# Side-chain replacements in a minibinder against a MarR family regulator

The binder covers a basic patch of its target, formed mainly by two β-strands and the loop joining them, with an exposed tryptophan among the charged side chains. The target is a MarR family winged helix-turn-helix transcriptional regulator from Microbacterium sp., and the binder has 63 residues. Every structure and binding outcome here is computed, and none is measured.

Target sequence: MPQSRGAPEPLAGEVDLVIGGWRHELPDVDFSPLEVFSRLRRLAAALQTERARSFERAGLETGEFEILSSLCVAPHGTSTPSELSALTRTPSATMANRAERLEQRGYVKRRWNPDDTRSRIVRITPEGRQAAERGMRELVAAETRMLGALSAEQRAQLVELLRVLGAEPEARKAHETTRSR

Starting binder: MSIYGPTEADFDYYEQVMAEFFAEILGIDYDPKTDSRGIDDPAEARAFAAFARERGVEVADNQ

Computed backbone of the complex, before any changes:
């Protein structure tokens, strides 16, 4: 397979080799689903790396940005550790440590909660909003570069295809409704 | 513009009332900014709700 020495083609060549091998082994099977999902998986991994680099350029760890971003869009810039843990899929102990570090950096304040006297809420500061805005600007700039090979029309088409693909199947919706009871 | 949300002064006053409760009722020198203890015990929470109400603050009694 060709290896670009100066310009990367890192995702297409590897997927093509694996699928080509399996087409040889199972010539009667349609491997077109793997062409989509194998590329999507590899792109998602590359995206995760680039996002972390974007946040680092803004002086933030990924987990810090996630908390600050969630608070920026929360009512009154305020949330609970439980809500933040659920939104970010982060264990409670990890969330507590992150909130404490963000408070030490001046990006949030923890205030005692009159609606639950056992706990504190997390409230973003003006400095925290500015940090989240820097992180978001870096993120958008980086992802705009990643989309550089696509026209504006192709980007719009991709968004719509991903929206269709991301809709929950009827069977999955039925299982989640039953479990939520 | 946070027209309908609690202000920093609202939290400051609530935390002042907490500190007064710890000192006057529980006999504990308490700093809401540095201490990690909330009002966890249900009996303490009920007493705190009454204490706070006298000072114009509505709080959950957690029971």
């Amino acid at each position: 397979m060709p290896q670009s020495r100066g310009a990367p083609e890192p995702l297409a060549g590897e997927v093509d080799l694996v699928i080509g091998g399996w087409r040889h082994e199972l010539p009667d099977v349609d491997f077109s689903p793997l062409e989509v999902f194998s590329r999507l998986r590899r792109l998602a991994a590359a995206l995760q790396t680039e996002r972390a680099r974007s946040f680092e350029r803004a002086g933030l760890e990924t987990g810090e940005f996630e908390i600050l971003s969630s608070l920026c869009v929360a009512p009154h810039g305020t949330s609970t550790p439980s809500e933040l843990s659920a939104l970010t899929r982060t264990p409670s102990a990890t969330m507590a440590n992150r909130a404490e570090r963000l408070e030490q950096r001046g990006y949030v304040k923890r205030r005692w909660n009159p609606d639950d006297t056992r706990s504190r809420i997390v409230r973003i500061t003006p400095e925290g909003r500015q940090a989240a805005e820097r992180g978001m600007r870096e993120l958008v700039a980086a992802e705009t570069r990643m989309l550089g090979a696509l026209s504006a029309e192709q980007r719009a088409q991709l968004v719509e295809l991903l929206r269709v693909l991301g809709a929950e199947p009827e069977a999955r919706k039925a299982h989640e409704t039953t479990r939520s009871r | 513009m946070s027209i309908y949300g609690p202000t920093e002064a609202d939290f400051d006053y609530y935390e002042q009332v907490m500190a007064e409760f710890f000192a006057e009722i529980l006999g504990i020198d308490y700093d809401p900014k540095t201490d990690s203890r909330g009002i966890d015990d249900p009996a303490e929470a009920r007493a705190f709700a009454a204490f706070a109400r006298e000072r114009g603050v509505e709080v959950a009694d957690n029971q």

All replacements are in the binder. Each mutant is built on and compared with the baseline, the best design up to that point.

## The helices facing the target's hairpin

The first mutant combines p.Glu8Lys, p.Asp12Gly and p.Tyr14Asn in helix 1. Glu8 forms salt bridges with target Lys109, Arg111 and Arg123, Asp12 also pairs with Arg111, and Tyr14 lies against target Trp112, Asn113 and Pro114. The predicted call is much worse. No reliable complex emerges. Losing acids opposite a basic surface and losing an aromatic ring could both contribute, but this mutant cannot separate them.

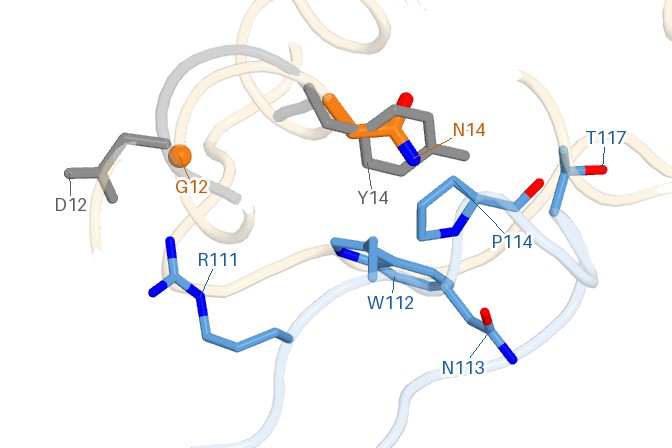
Replacements p.Tyr14Asn and p.Asp12Gly, laid onto the earlier pose near target Arg111, Trp112, Asn113 and Pro114, with old side chains gray, new ones orange and target residues blue. Only one of the repeated predictions is pictured each time, with dashes for its possible hydrogen bonds; some don't hold up in repeat predictions, and the text doesn't count them.

Replacement p.Phe48His alters a helix 2 residue that rests on target Thr117. In this variant, predicted recognition of the target is far poorer. The binder has no dependable placement. Histidine is smaller and more polar than phenylalanine, so it may cover the threonine less well or unsettle the binder's own packing.

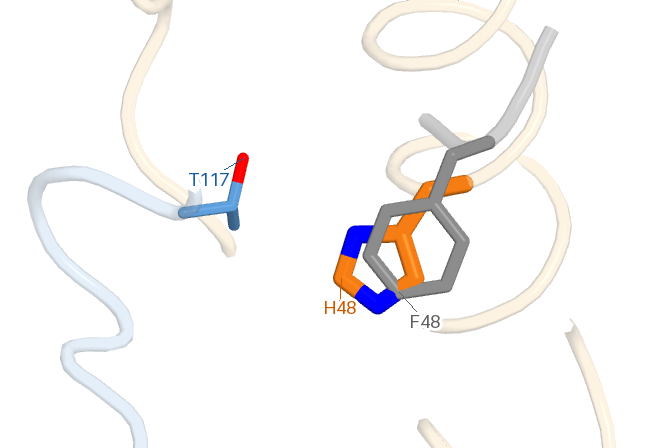
Replacement p.Phe48His beside target Thr117.

Replacement p.Phe11Ala removes a helix 1 ring that packs against target Arg111, Ile121 and Arg123. With it, the modelled association seems to deteriorate. Alanine keeps only the Arg111 contact, while binder Tyr4 newly meets target His76. The ring probably serves to cover the isoleucine and the aliphatic parts of the arginines, a span too wide for a methyl group.

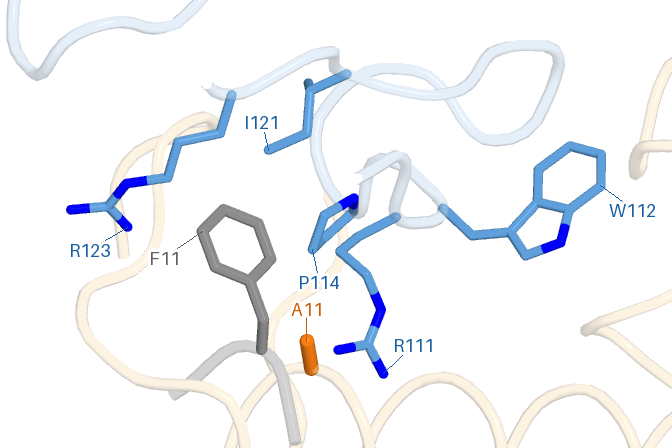
Replacement p.Phe11Ala with target Arg111, Ile121 and Arg123.

Replacement p.Tyr14Trp enlarges the ring lying along target Trp112, Asn113 and Pro114. Incorporating it is expected to reduce affinity. The pose becomes uncertain, so no new contacts can be assigned. Aromatic character alone appears insufficient, perhaps because the indole has the wrong shape or lacks the tyrosine hydroxyl.

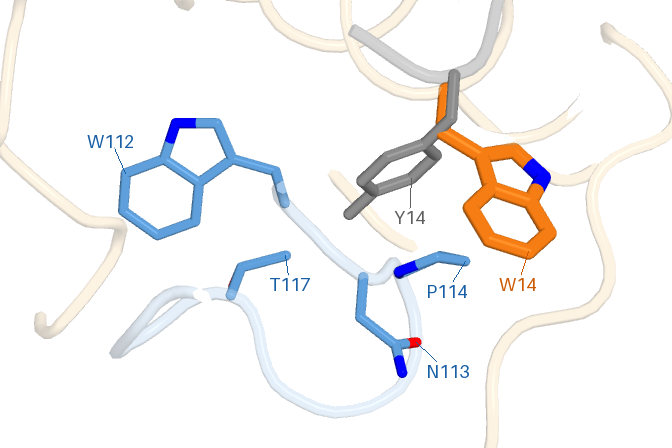
Replacement p.Tyr14Trp with target Trp112, Asn113 and Pro114.

Replacement p.Glu15Asp shortens an acid that pairs with target Arg111, packs against target Trp112 and hydrogen-bonds to that tryptophan's backbone. What it does to predicted binding, relative to the baseline, is reduce it sharply. The complex cannot be modelled with confidence. Since the charge is unchanged, reach is the likely issue: aspartate may be too short to serve both target residues.

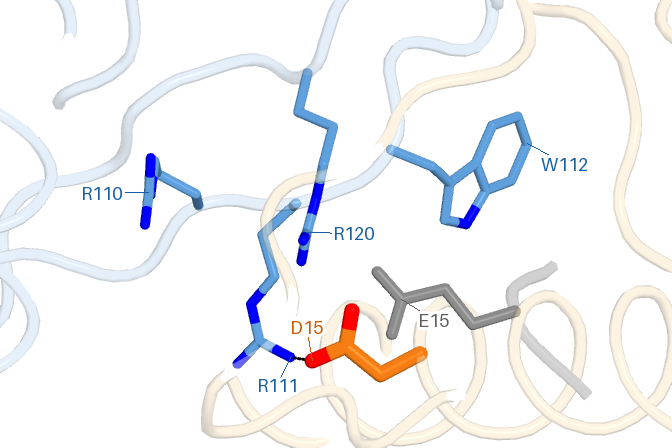
Replacement p.Glu15Asp with target Arg111, Trp112 and Arg120.

## Helix 1 and the surrounding loops

The next mutant carries p.Ser2Leu, p.Phe11Met and p.Ile39Thr. Ser2 grazes target His76, Phe11 covers target Arg111, Ile121 and Arg123, and Ile39 hydrogen-bonds through its backbone to target Thr117. The combination greatly weakens predicted binding. No convincing pose remains. Loss of the Phe11 ring is a plausible factor, given the alanine result, but either loop replacement may share responsibility.

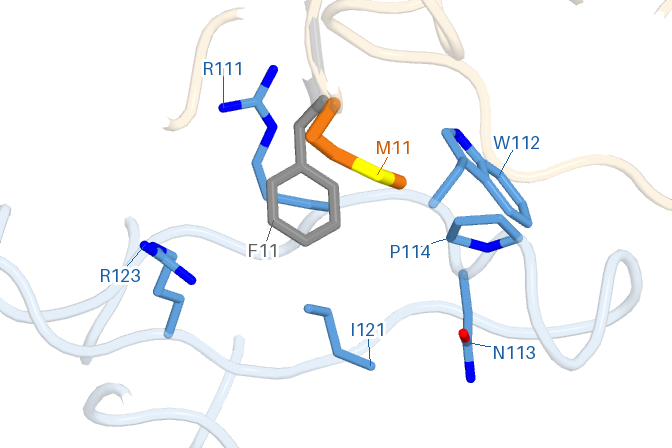
Replacement p.Phe11Met, laid onto the earlier pose near target Arg111, Ile121 and Arg123.

Replacement p.Glu8Ala removes the carboxylate that engages target Lys109, Arg111 and Arg123. The computed call is far worse. The binder no longer settles in a defined position. Alanine suits a helix and adds no bulk, which points to the missing negative charge as the cause.

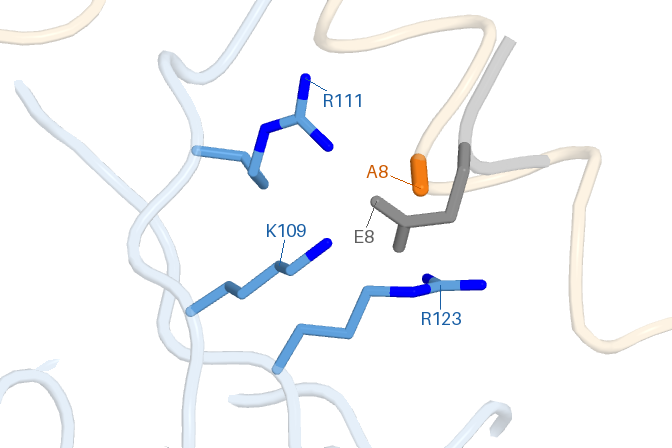
Replacement p.Glu8Ala, laid onto the earlier pose near target Lys109, Arg111 and Arg123.

Replacement p.Tyr14Ile puts a branched aliphatic side chain where the ring meets target Trp112, Asn113 and Pro114. In this variant, modelled recognition is much poorer. Its placement is unreliable. Hydrophobicity does not appear to substitute for tyrosine, whose flat face probably fits the proline and neighbouring backbone more closely.

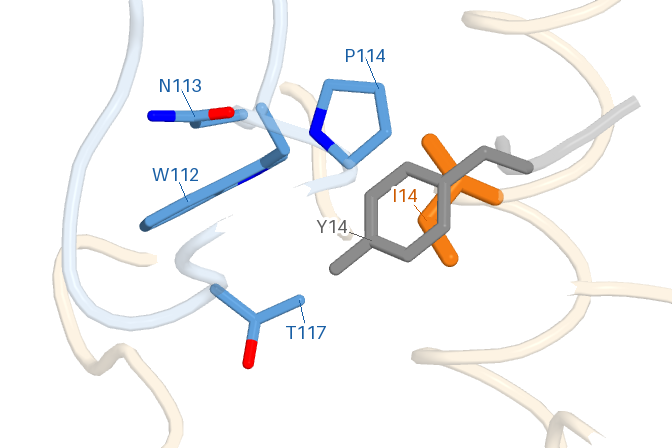
Replacement p.Tyr14Ile with target Trp112, Asn113 and Pro114.

Replacement p.Glu8Asp shortens the acid facing target Lys109, Arg111 and Arg123. With it, the predicted association seems to hold, and the baseline retains glutamate. Aspartate loses Lys109 but still pairs with the arginines. Charge appears to matter more than length here, unlike at binder position 15, perhaps because the flexible arginines can adjust.

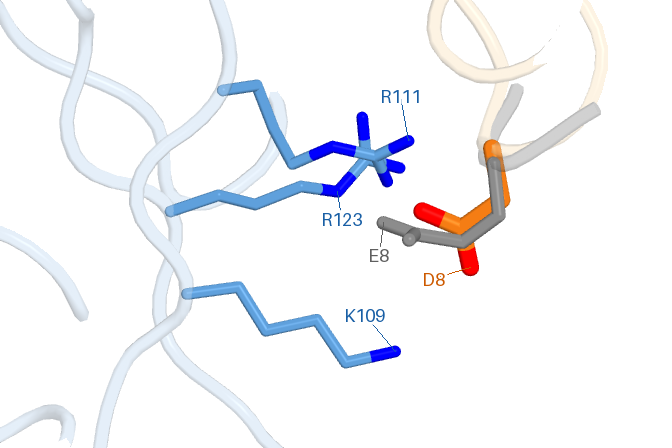
Replacement p.Glu8Asp with target Lys109, Arg111 and Arg123.

Replacement p.Glu8Lys, now on its own, reverses the charge opposite target Lys109, Arg111 and Arg123. Incorporating it is expected to reduce affinity severely. No trustworthy pose is found, consistent with lost salt bridges and added repulsion. This replacement alone could account for the first mutant's result, leaving the role of Asp12 unresolved.

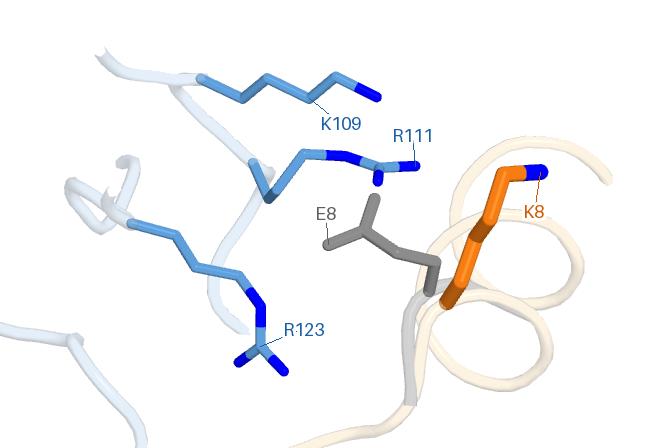
Replacement p.Glu8Lys, laid onto the earlier pose near target Lys109, Arg111 and Arg123.

Replacement p.Asp40Glu lengthens a loop residue that packs against target Arg118. What it does to computed binding is improve it, and the mutant becomes the baseline. Glutamate packs on the same arginine without a new salt bridge. The longer acid may lie more comfortably along it, although the contacts do not explain the gain.

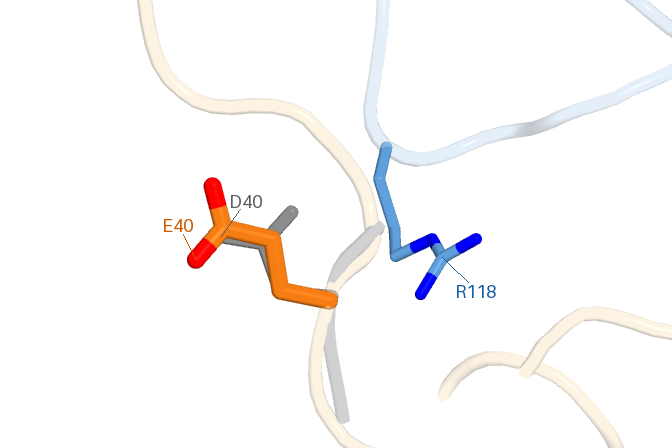
Replacement p.Asp40Glu beside target Arg118.

Replacements p.Ile3Thr, p.Tyr14Leu and p.Glu40Tyr come together. Ile3 only brushes target His76, Tyr14 lies along target Trp112, Asn113 and Pro114, and Glu40 rests on target Arg118. The set strongly weakens predicted binding. The binder's position is left in doubt. This agrees with the other losses of Tyr14, but removing the acid beside Arg118 or shrinking Ile3 may also matter.

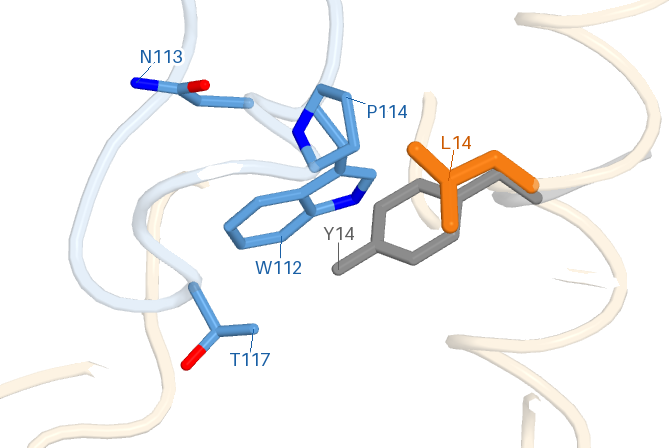
Replacement p.Tyr14Leu with target Trp112, Asn113 and Pro114.

Another mutant joins p.Glu8Tyr, p.Arg37Gln and p.Ala60Glu. Glu8 binds the target's basic cluster, Arg37 skims target Trp112, and Ala60 packs on target Asp115 while sharing a backbone hydrogen bond with target Pro114. The predicted call is much worse. No credible complex results. Neutralizing position 8 is already costly with alanine, and a glutamate near Asp115 could add repulsion, though neither effect is isolated here.

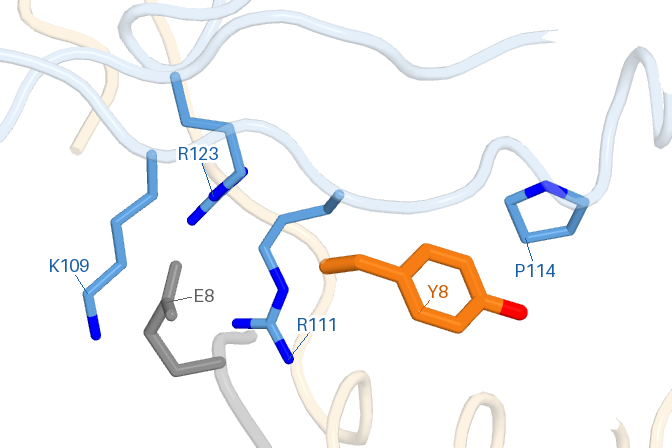
Replacement p.Glu8Tyr, laid onto the earlier pose near target Lys109, Arg111 and Arg123.

## The rim around target Trp112 and His76

Replacement p.Ser36Pro changes a loop residue in marginal contact with target Trp112 and Arg120. In this variant, predicted recognition is far poorer. The model gives no firm pose, and such faint original contacts do not explain why. Proline restricts the backbone and might, in this sequence, disturb nearby Asp35, whose backbone hydrogen-bonds to target Arg120.

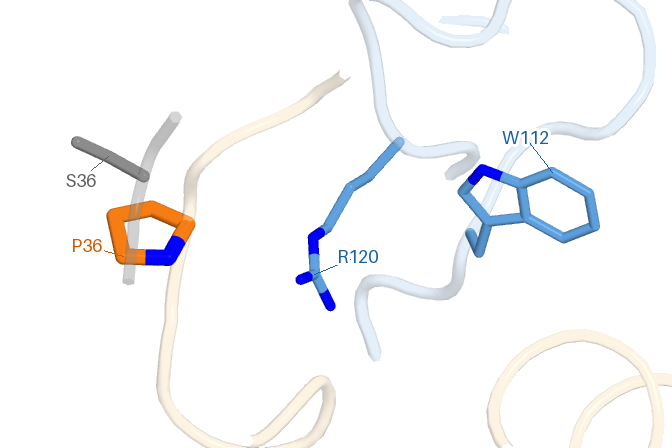
Replacement p.Ser36Pro with target Trp112 and Arg120.

The following mutant combines p.Gly5Glu, p.Tyr30Trp and p.Ser36Pro. All three original residues make only slight contact: Gly5 with target His76, Tyr30 with target Trp112, and Ser36 with Trp112 and Arg120. With these replacements, the modelled association seems to improve, and all three enter the baseline.

Glu5 now packs on His76 and Trp30 on Trp112, while Pro36 remains peripheral. Binder Pro6 also reaches His76, Phe11 gains target Pro114, and Tyr14 hydrogen-bonds to the backbone of target Asn113. The larger side chains at positions 5 and 30 plausibly fill gaps at the rim, but neither can be credited separately. The effect of Pro36 evidently depends on the accompanying sequence.

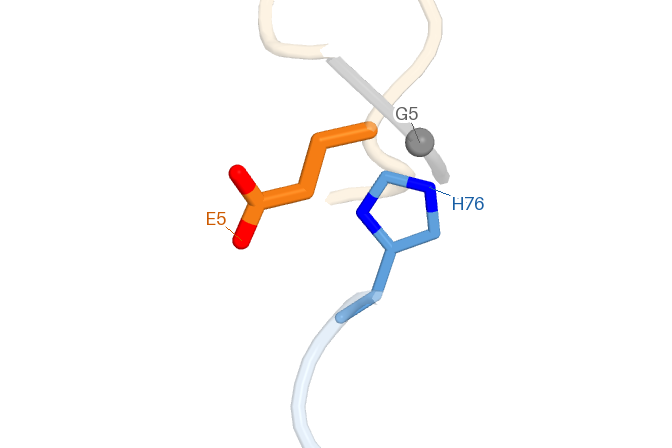
Replacement p.Gly5Glu beside target His76.

Replacements p.Phe11Leu, p.Asp12His and p.Arg37Lys are made together. Phe11 covers target Arg111, Pro114, Ile121 and Arg123, Asp12 pairs with Arg111, and Arg37 lightly touches target Trp112. Incorporating them is expected to reduce affinity greatly. The prediction yields no secure arrangement. Both a ring and an acid are withdrawn from Arg111, a likely cost that cannot be divided among the replacements.

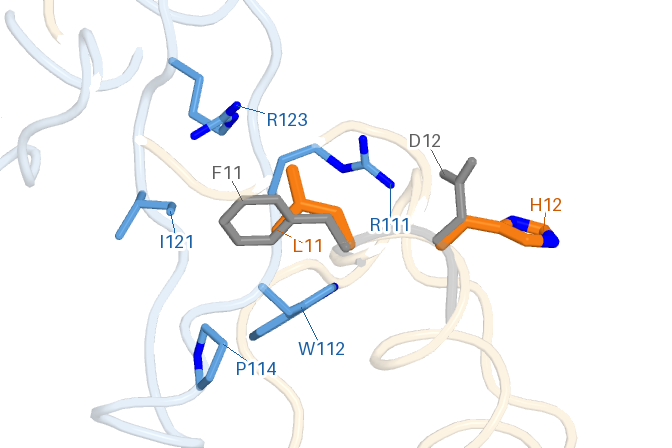
Replacements p.Phe11Leu and p.Asp12His, laid onto the earlier pose near target Arg111, Pro114, Ile121 and Arg123.

The next set is p.Arg37Gln, p.Glu44Asp and p.Phe51Trp. Arg37 sits at the fringe of target Trp112, while Glu44 and Phe51, in helix 2, have no persistent target contact. What the set does to predicted binding is reduce it drastically. The pose is again indeterminate. Interface contacts offer little explanation, so a disturbance of the binder's own fold is one possibility.

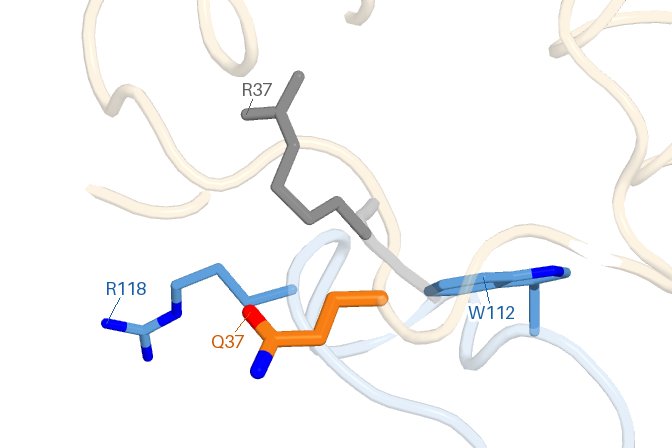
Replacement p.Arg37Gln, laid onto the earlier pose near target Trp112 and Arg118.

Replacement p.Pro6Met alters a loop residue that packs on target His76 and hydrogen-bonds through its backbone to target Arg123. It improves predicted binding and is carried forward. Methionine keeps the hydrogen bond but packs on target Pro114 instead, and binder Ile3 gains target Pro114, Asp115 and Ile121. Binder Phe11 gives up Pro114 and Arg123, and binder Pro32 loses a backbone hydrogen bond to target Arg120. Removing the proline probably frees the N-terminal loop to bring its nonpolar side chains against the hairpin.

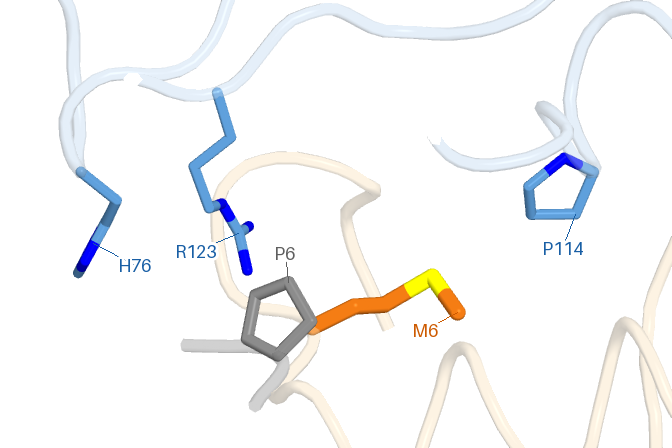
Replacement p.Pro6Met with target His76, Pro114 and Arg123.

## The resulting interface

The best design carries p.Gly5Glu, p.Pro6Met, p.Tyr30Trp, p.Ser36Pro and p.Asp40Glu, all in loops. Its predicted binding is far better than that of the starting design, and its interface is modelled with confidence.

Final binder: MSIYEMTEADFDYYEQVMAEFFAEILGIDWDPKTDPRGIEDPAEARAFAAFARERGVEVADNQ

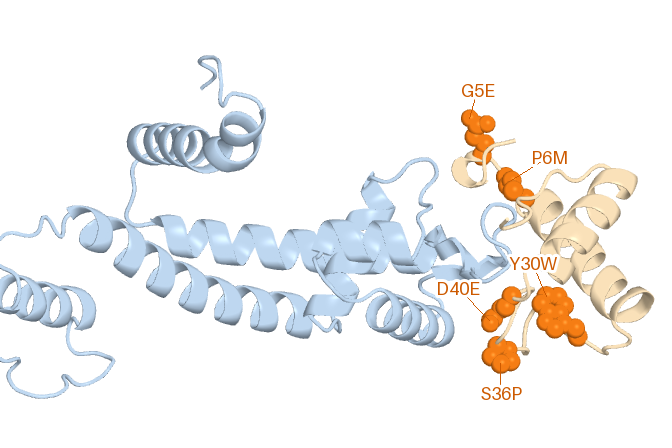
The final complex, with the target pale blue, the binder pale orange and side chains that differ from the start shown as orange spheres.

The predictions favor an acidic, aromatic helix against the target's basic strands. Binder position 8 needs a negative charge, from either glutamate or aspartate, whereas position 15 prefers glutamate's length to reach target Arg111 and Trp112. Asp12 also pairs with Arg111 but is never tested alone. Phe11 over target Arg111 and Ile121, Tyr14 along target Trp112 to Pro114, and Phe48 on target Thr117 are each favored over the alternatives tried.

In the loops, the models favor methionine at position 6 against target Pro114 and glutamate at position 40 against target Arg118. Glu5 on target His76 and Trp30 on target Trp112 are supported only as a group with Pro36. Binder Tyr4 extends the final interface to target Pro75, Thr78 and Glu83, and the backbones of binder Pro32, Asp35, Ile39 and Ala60 hydrogen-bond along the hairpin.

The predictions argue against neutral or positive residues at position 8, a shorter acid at 15, alanine at 11, tryptophan or aliphatic residues at 14, histidine at 48, and proline at 36 introduced alone. They favor preserving the helical contacts and fitting the loops more closely around them.